# Side-chain preferences of a minibinder against an MrpR domain protein

The target is an MrpR C-terminal catalytic domain-containing protein from Paenibacillus; the sequence used may represent a single domain.

Target sequence: MDIRTLEKIQKIESQCVNPQDAVIIRLLLEGIEANELVNIKSEALDIKNQLLTVLDSSGMKRQVPVTKRCAEIFQSAVLQTNYVIHNGSSTNKPISVHLRNSDHLIKVSLEDFVANQSMIRELESVVLRTIYMRLRRLSELFRTPELTHLTTEKFESKELVYA

The starting design is a 67-residue minibinder: MSKKEKILKKMKELKAEKKLFIEIFKEKMKRYGEGNKEFRERIRKLMRALVKNYKRDMKELEEELNA

Folding the sequences together gives this model.
């Protein structure tokens, strides 16, 4: 991914009205994979040490150092109870949807949870679909298709490995 | 906590969540539904799906409780 596109994505991150959207973009740019992101719990951030505990698909733990800004976005996302549709540029009503309370960092709207649960029984699969749908909607809104590539692009992550 | 106690706790949580979701959907219907037939139909469809999913999940938990 070239530097101009990366700068554009970082600008879009700063323009997110939903911490839920900003935290998705930020953590993917930090090298956390979508499969790992779905499993991050609200309590995974050690605020004092600025360390985020991440479980990979094999169940191995790693700790990712995060910036103060990343930690603030994370905490705002954890506390978010309503999701503003269309990033706040909608003429539609309602202008927001309720987020389902859960122990996951990434919260699913009640409407999406109910609709997807008819076909998809695993919460993590519903969360993964939510990540893809939010990135796709943002990519359309900001006319930046590369947002949908964040889930497949490999970024280097900083990690502390515990033996 | 015993296996039976965990199942009973999950059943109680599922019931409370379903009740909360119904209240939220009814409030949306009241607040935004007037003059918007398509929105009302969409919310009703969501509430029907919610009840159906709840009944399925509760039946599975009841079977697990009595296994």
């Amino acid at each position: 991914m070239d530097i101009r596109t990366l700068e554009k994505i970082q600008k879009i991150e700063s323009q997110c009205v939903n911490p839920q959207d900003a935290v998705i973009i930020r953590l993917l740019l930090e090298g956390i994979e979508a499969n790992e992101l779905v499993n991050i719990k609200s309590e995974a951030l050690d605020i004092k040490n600025q360390l985020l505990t991440v479980l990979d698909s094999s169940g191995m733990k790693r700790q990712v150092p995060v910036t103060k800004r990343c930690a603030e976005i994370f905490q705002s996302a954890v506390l978010q109870t309503n999701y503003v549709i269309h990033n706040g540029s909608s003429t539609n009503k309602p202008i927001s949807v309720h987020l389902r309370n859960s122990d996951h960092l990434i919260k699913v709207s009640l409407e999406d949870f109910v609709a997807n649960q008819s076909m998809i029984r695993e919460l993590e699969s519903v969360v993964l679909r939510t990540i893809y749908m939010r990135l796709r909607r943002l990519s359309e809104l900001f006319r930046t298709p590369e947002l949908t590539h964040l889930t497949t692009e490999k970024f280097e992550s900083k990690e502390l490995v515990y033996a | 906590m015993s296996k039976k106690e965990k199942i009973l706790k999950k059943m109680k949580e599922l019931k409370a969540e379903k009740k909360l979701f119904i209240e939220i959907f009814k409030e949306k219907m009241k607040r935004y539904g007037e003059g918007n037939k398509e929105f009302r139909e969409r919310i009703r469809k969501l509430m029907r799906a919610l009840v159906k999913n709840y009944k399925r999940d509760m039946k599975e938990l009841e079977e697990e409780l009595n296994a």

The site centres on a target helix bearing hydrophobic L110, F113 and V114, acidic E111 and polar Q117 and S118. Around it lie H98, on a strand, and the loop residues P94, R100 and R121. The binder presents two helices to this surface. All structures and binding outcomes described here are computed rather than measured.

## Trial 1. F39N

The first edit to consider is F39N, which greatly hurts predicted binding relative to the starting design. F39, on the binder's second helix, rests against target P94, whereas the variant has no reliably modelled binding mode. Aromatic rings stack well on proline, and a small polar amide probably cannot replace that surface.

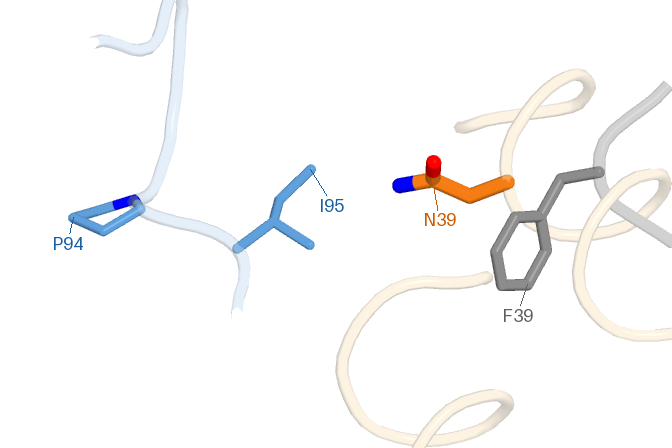
F39N beside target P94 and I95, with the old side chain in gray, the new one in orange and target residues in blue. Dashes in these pictures mark polar contacts in a single prediction; some don't hold up in repeat predictions, and the text doesn't count them.

## Trial 2. K28E

Where K28E is made, predicted affinity falls steeply. K28, on the binder's first helix, forms a salt bridge with target E111. The variant cannot be placed with confidence, plausibly because reversing the charge turns attraction into repulsion.

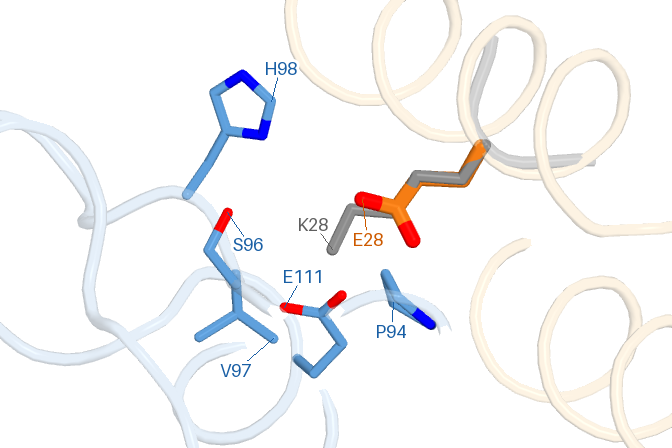
K28E, laid onto the earlier design's pose, with target P94, H98 and E111.

## Trial 3. I24R, D57A and E60F

Should I24R, D57A and E60F be made together, recognition of the target is expected to deteriorate sharply. Binder I24, on the first helix, lies against target H98 and L110, while D57 and E60, on the second, pair with target R121. The variant's placement is uncertain. Charging a packing position and removing the acidic partners of R121 could both be costly, but their effects are not separated.

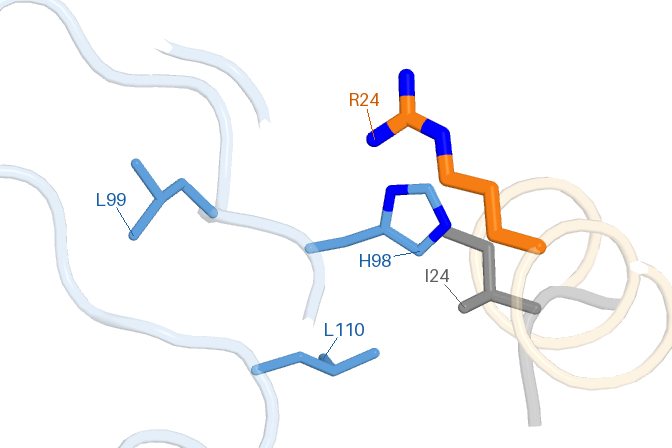
I24R with target H98, L99 and L110.

## Trial 4. F21L

Per the model, F21L probably lowers affinity by a wide margin. F21, on the binder's first helix, nestles among target R100, L110, F113 and V114. Leucine is also hydrophobic, yet yields no convincing complex, which suggests that hydrophobicity alone is insufficient here.

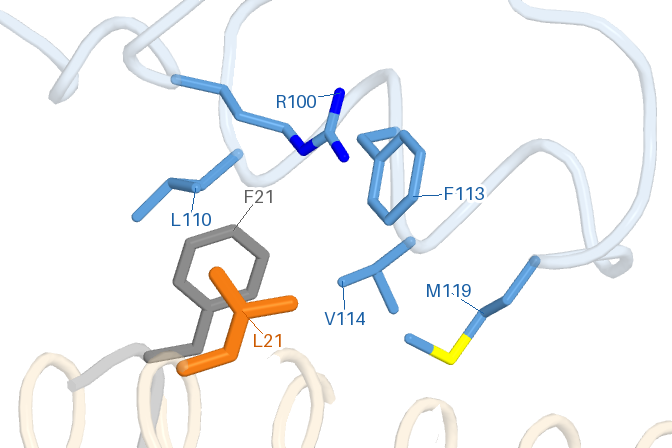
F21L among target R100, L110, F113 and V114.

## Trial 5. L46I

Predicted binding strength for the L46I variant seems about level with the best design so far. Either side chain, on the binder's second helix, meets target E111 and V114, which may explain the tolerance. Elsewhere, binder R56 gains a hydrogen bond to the backbone of target Q117, and binder F25 loses contact with V114. The edit is not kept.

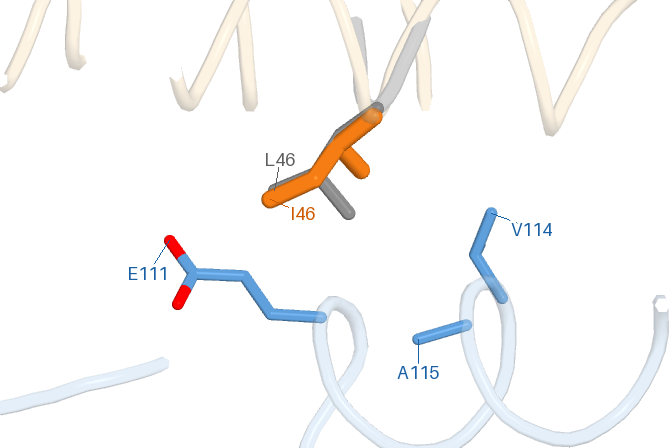
L46I with target E111, V114 and A115.

## Trial 6. I24Q

The I24Q substitution strongly reduces computed affinity. The binder's isoleucine covers target H98 and L110, and with glutamine no dependable arrangement emerges. This patch appears to prefer a nonpolar partner, so I24R may also have contributed in trial 3.

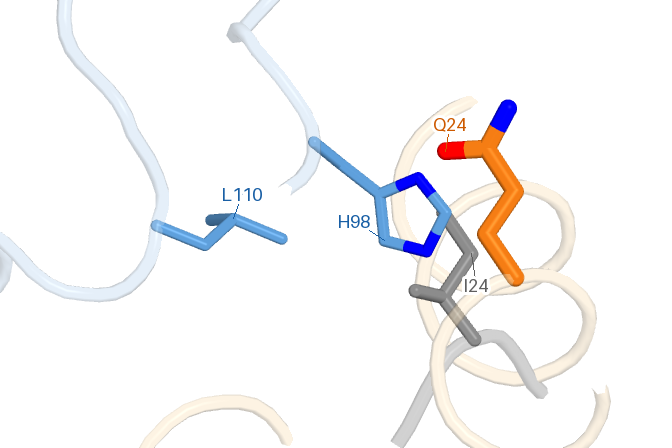
I24Q beside target H98 and L110.

## Trial 7. A49L

Consider next A49L, which helps predicted binding. Alanine, on the binder's second helix, only grazes target V114 and S118; leucine also brushes A115. Binder R56 gains a hydrogen bond to the backbone of target Q117, while binder N53 loses its bond to S118. Extra nonpolar coverage may help, although such light contacts are a weak explanation. A49L is carried forward.

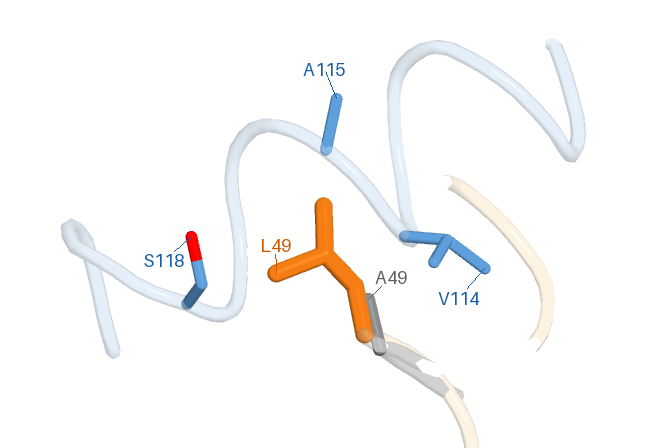
A49L with target V114, A115 and S118.

## Trial 8. F25L, R56W and D57Y

Where F25L, R56W and D57Y are made, modelled affinity drops far below that of the A49L design. Beforehand, F25 on the binder's first helix contacts target L110 and V114. Binder R56 bonds to the backbone of target Q117 and lies along R121 despite their like charges, and binder D57 forms a salt bridge with R121. The variant has no trustworthy pose; reduced packing at position 25 or bulky aromatics replacing the charged pair could be responsible.

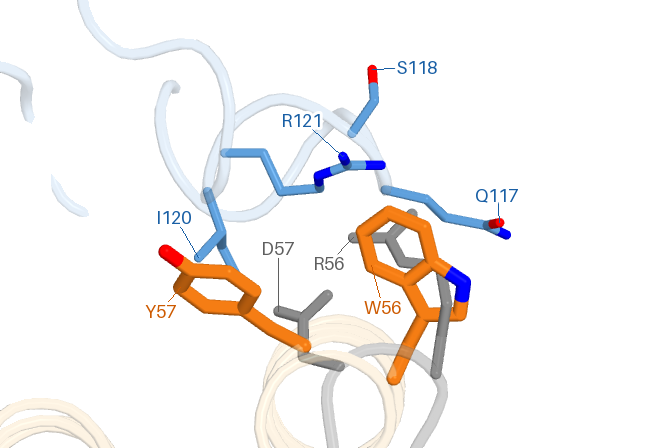
R56W and D57Y near target Q117, S118, I120 and R121.

## Trial 9. K30E, L49A and R56K

Should K30E, L49A and R56K be made, predicted recognition deteriorates severely. Binder K30, on the first helix, has no persistent target contact. L49A undoes the earlier gain, and lysine at position 56 keeps the charge but lacks arginine's flat guanidinium group, which may suit target Q117 and R121. With the complex poorly defined, no single edit can be blamed.

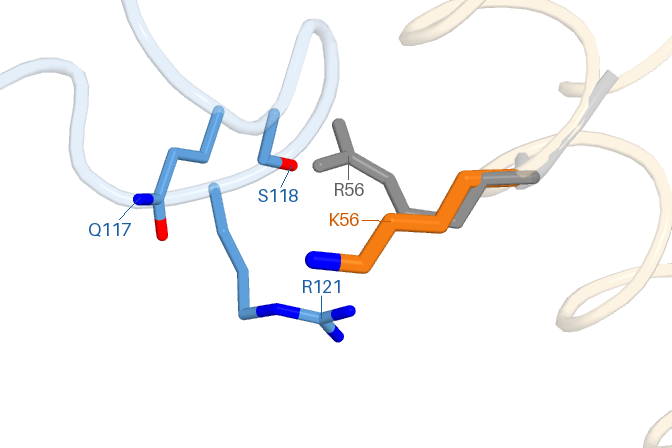
R56K beside target Q117, S118 and R121.

## Trial 10. K19E, E23K and R44N

Per the model, combining K19E, E23K and R44N probably boosts affinity. Positions 19 and 23 lie on the binder's first helix and 44 on its second. None steadily touches the target before or after, so contacts do not explain the gain. An effect of surface charge or helix stability is conceivable. All three edits join A49L in the best design so far.

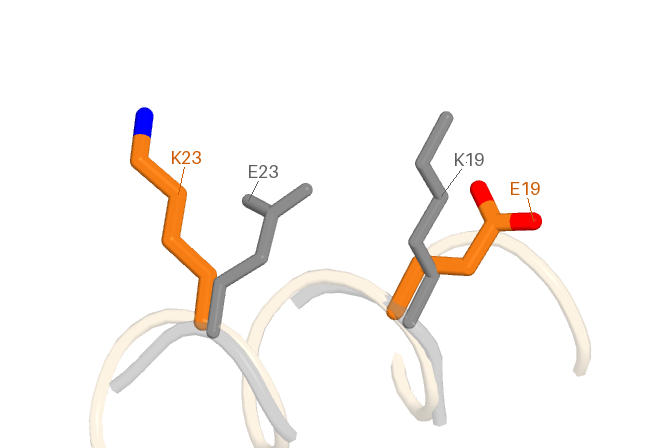
K19E and E23K, with no target residue near enough to be drawn.

## Trial 11. L46D

Computed binding strength for the L46D variant seems far lower than for the best design so far. The binder exchanges leucine's packing against target E111 and V114 for a negative charge near E111. Binder F25, N53 and R56 also lose packing on target L110, S118 and R121, respectively. New contacts, from binder L14 and E17 to target M119 and from binder L49 to V114, evidently do not compensate. Since isoleucine is tolerated, repulsion and lost nonpolar surface are the likely causes.

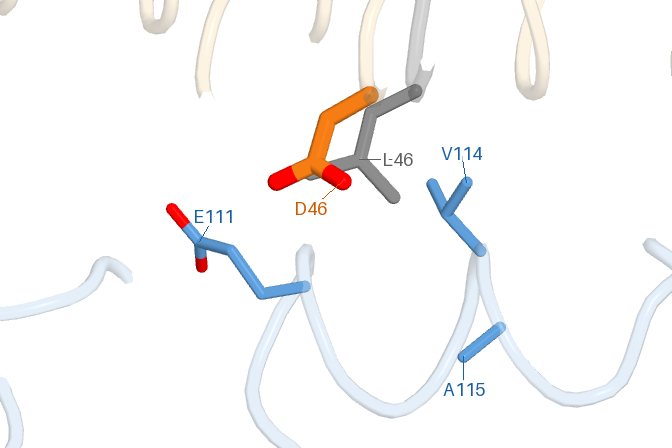
L46D with target E111, V114 and A115.

## Trial 12. N53L

The N53L substitution markedly reduces predicted affinity. N53, on the binder's second helix, hydrogen-bonds to the backbone of target V114 and leans on S118. Leucine is similar in size but its side chain cannot donate that bond, which may be why no clear binding mode remains.

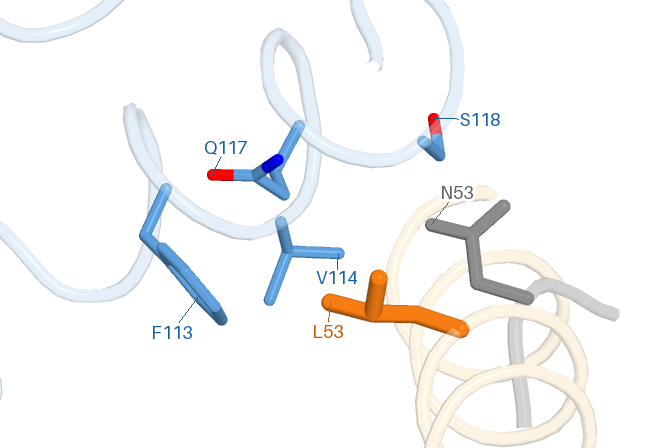
N53L among target F113, V114, Q117 and S118.

## Trial 13. F21T, M47E and N53Y

Let us turn to F21T, M47E and N53Y, which together badly hurt predicted binding. Binder T21 retains only target L110 from phenylalanine's contacts. Binder Y53 lies against target Q117 and S118 without the backbone bond to V114, and position 47, on the second helix, has no steady contact in either form. Target R121 also loses its packing with binder R56 and its salt bridge with D57. The edits at 21 and 53 are plausible causes, though neither is isolated.

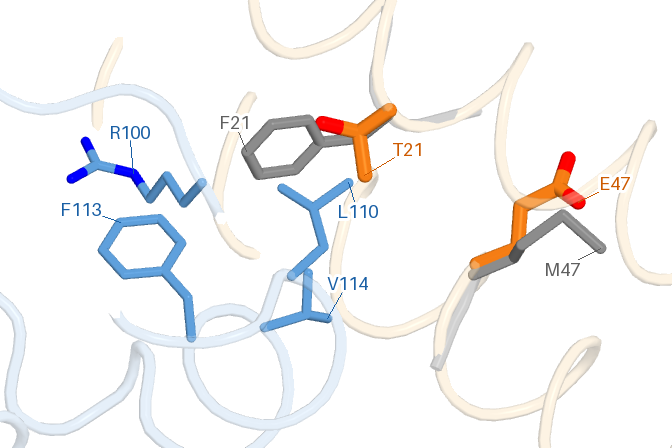
F21T and M47E, with target R100, L110, F113 and V114.

## Trial 14. I24K, L49F and R56T

Where I24K, L49F and R56T are made, expected affinity declines heavily, and the binder's position becomes uncertain. Lysine puts a charge where isoleucine met target H98 and L110, phenylalanine adds bulk near V114, A115 and S118, and threonine may be too short to reach R121. The result fits a nonpolar preference at binder position 24 without establishing it.

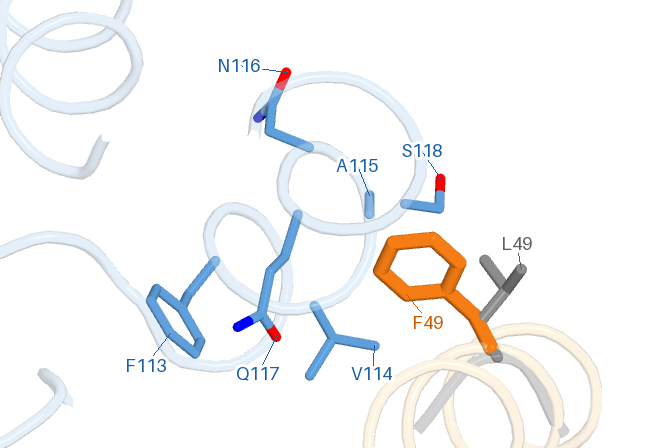
L49F, laid onto the earlier design's pose, with target F113 through S118.

## Trial 15. N53S

Should N53S be made, recognition is predicted to deteriorate greatly. No well-defined complex is obtained. Serine can donate a hydrogen bond, but it is probably too short to reach the backbone of target V114 as asparagine does. Together with N53L, this suggests that both polarity and reach matter.

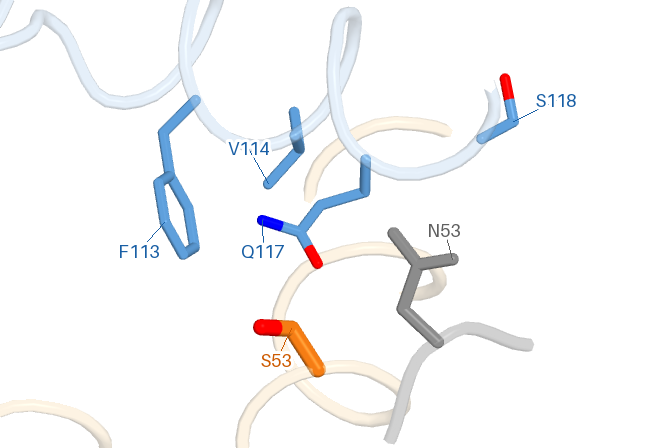
N53S with target F113, V114, Q117 and S118.

## Trial 16. M47E, N53Y and R56K

Per the model, the combination of M47E, N53Y and R56K probably lowers affinity substantially. Binder M47 has no lasting target contact, whereas N53 bonds to target V114 and R56 rests against R121. The variant's pose is unresolved. Losing asparagine is a reasonable suspect given the single edits at 53, but the other changes may contribute.

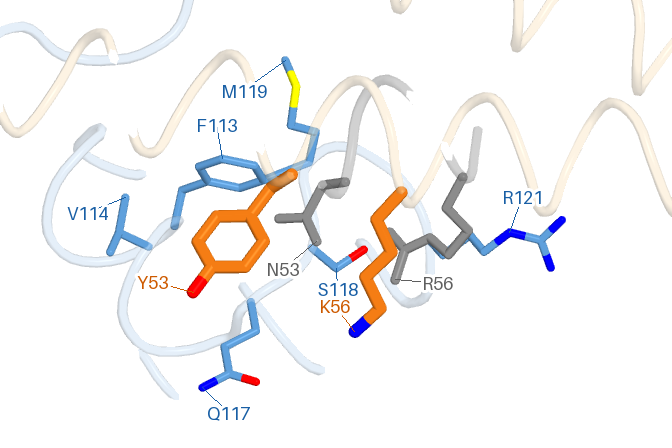
N53Y and R56K near target V114, Q117, S118 and R121.

## Trial 17. F21I

Predicted binding strength for the F21I variant seems higher than for the best design so far. Isoleucine keeps target L110 and F113 but gives up R100 and V114. Meanwhile, binder L46 gains contact with target A115, and binder D57 hydrogen-bonds to target Q117. Because its isomer leucine fares so poorly, isoleucine may benefit from its shape, with branching near the backbone letting the helices settle differently. Leucine was, however, tested in the starting background. F21I is kept.

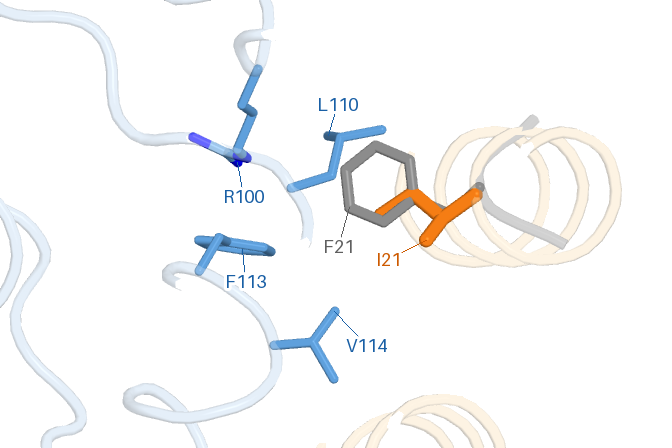
F21I with target R100, L110, F113 and V114.

## The final design

The best design overall carries K19E, F21I, E23K, R44N and A49L. Its interface is confidently modelled, and its predicted binding is far better than that of the start.

Final sequence: MSKKEKILKKMKELKAEKELIIKIFKEKMKRYGEGNKEFRERINKLMRLLVKNYKRDMKELEEELNA

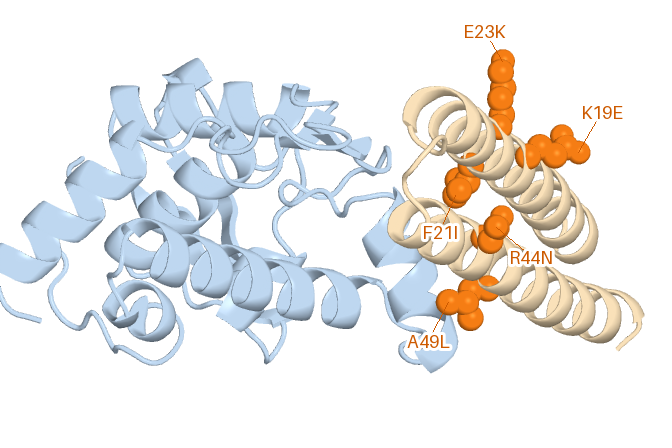
The final complex, with the target in pale blue, the binder in pale orange and side chains that differ from the start as orange spheres.

## What the target wants from a binder

The predictions favor a nonpolar binder face over target L110, F113 and V114: isoleucine at 21 and 24, leucine or isoleucine at 46, and leucine at 49 on the edge. Binder F25 and L50 complete this face, although neither is tested alone. Around it, the predictions favor aromatic F39 against target P94, positive K28 opposite target E111, and N53 bonded to the backbone of target V114.

The favored design also pairs binder E17 with target R100, and binder R56, D57 and E60 with target R121, though their individual worth is unresolved. Away from the interface, binder E19, K23 and N44 are favored as a set. The predictions argue against acids facing target E111, polar replacements at binder positions 24 and 39, leucine at 21, and exchanging asparagine at 53 for a nonpolar or shorter side chain.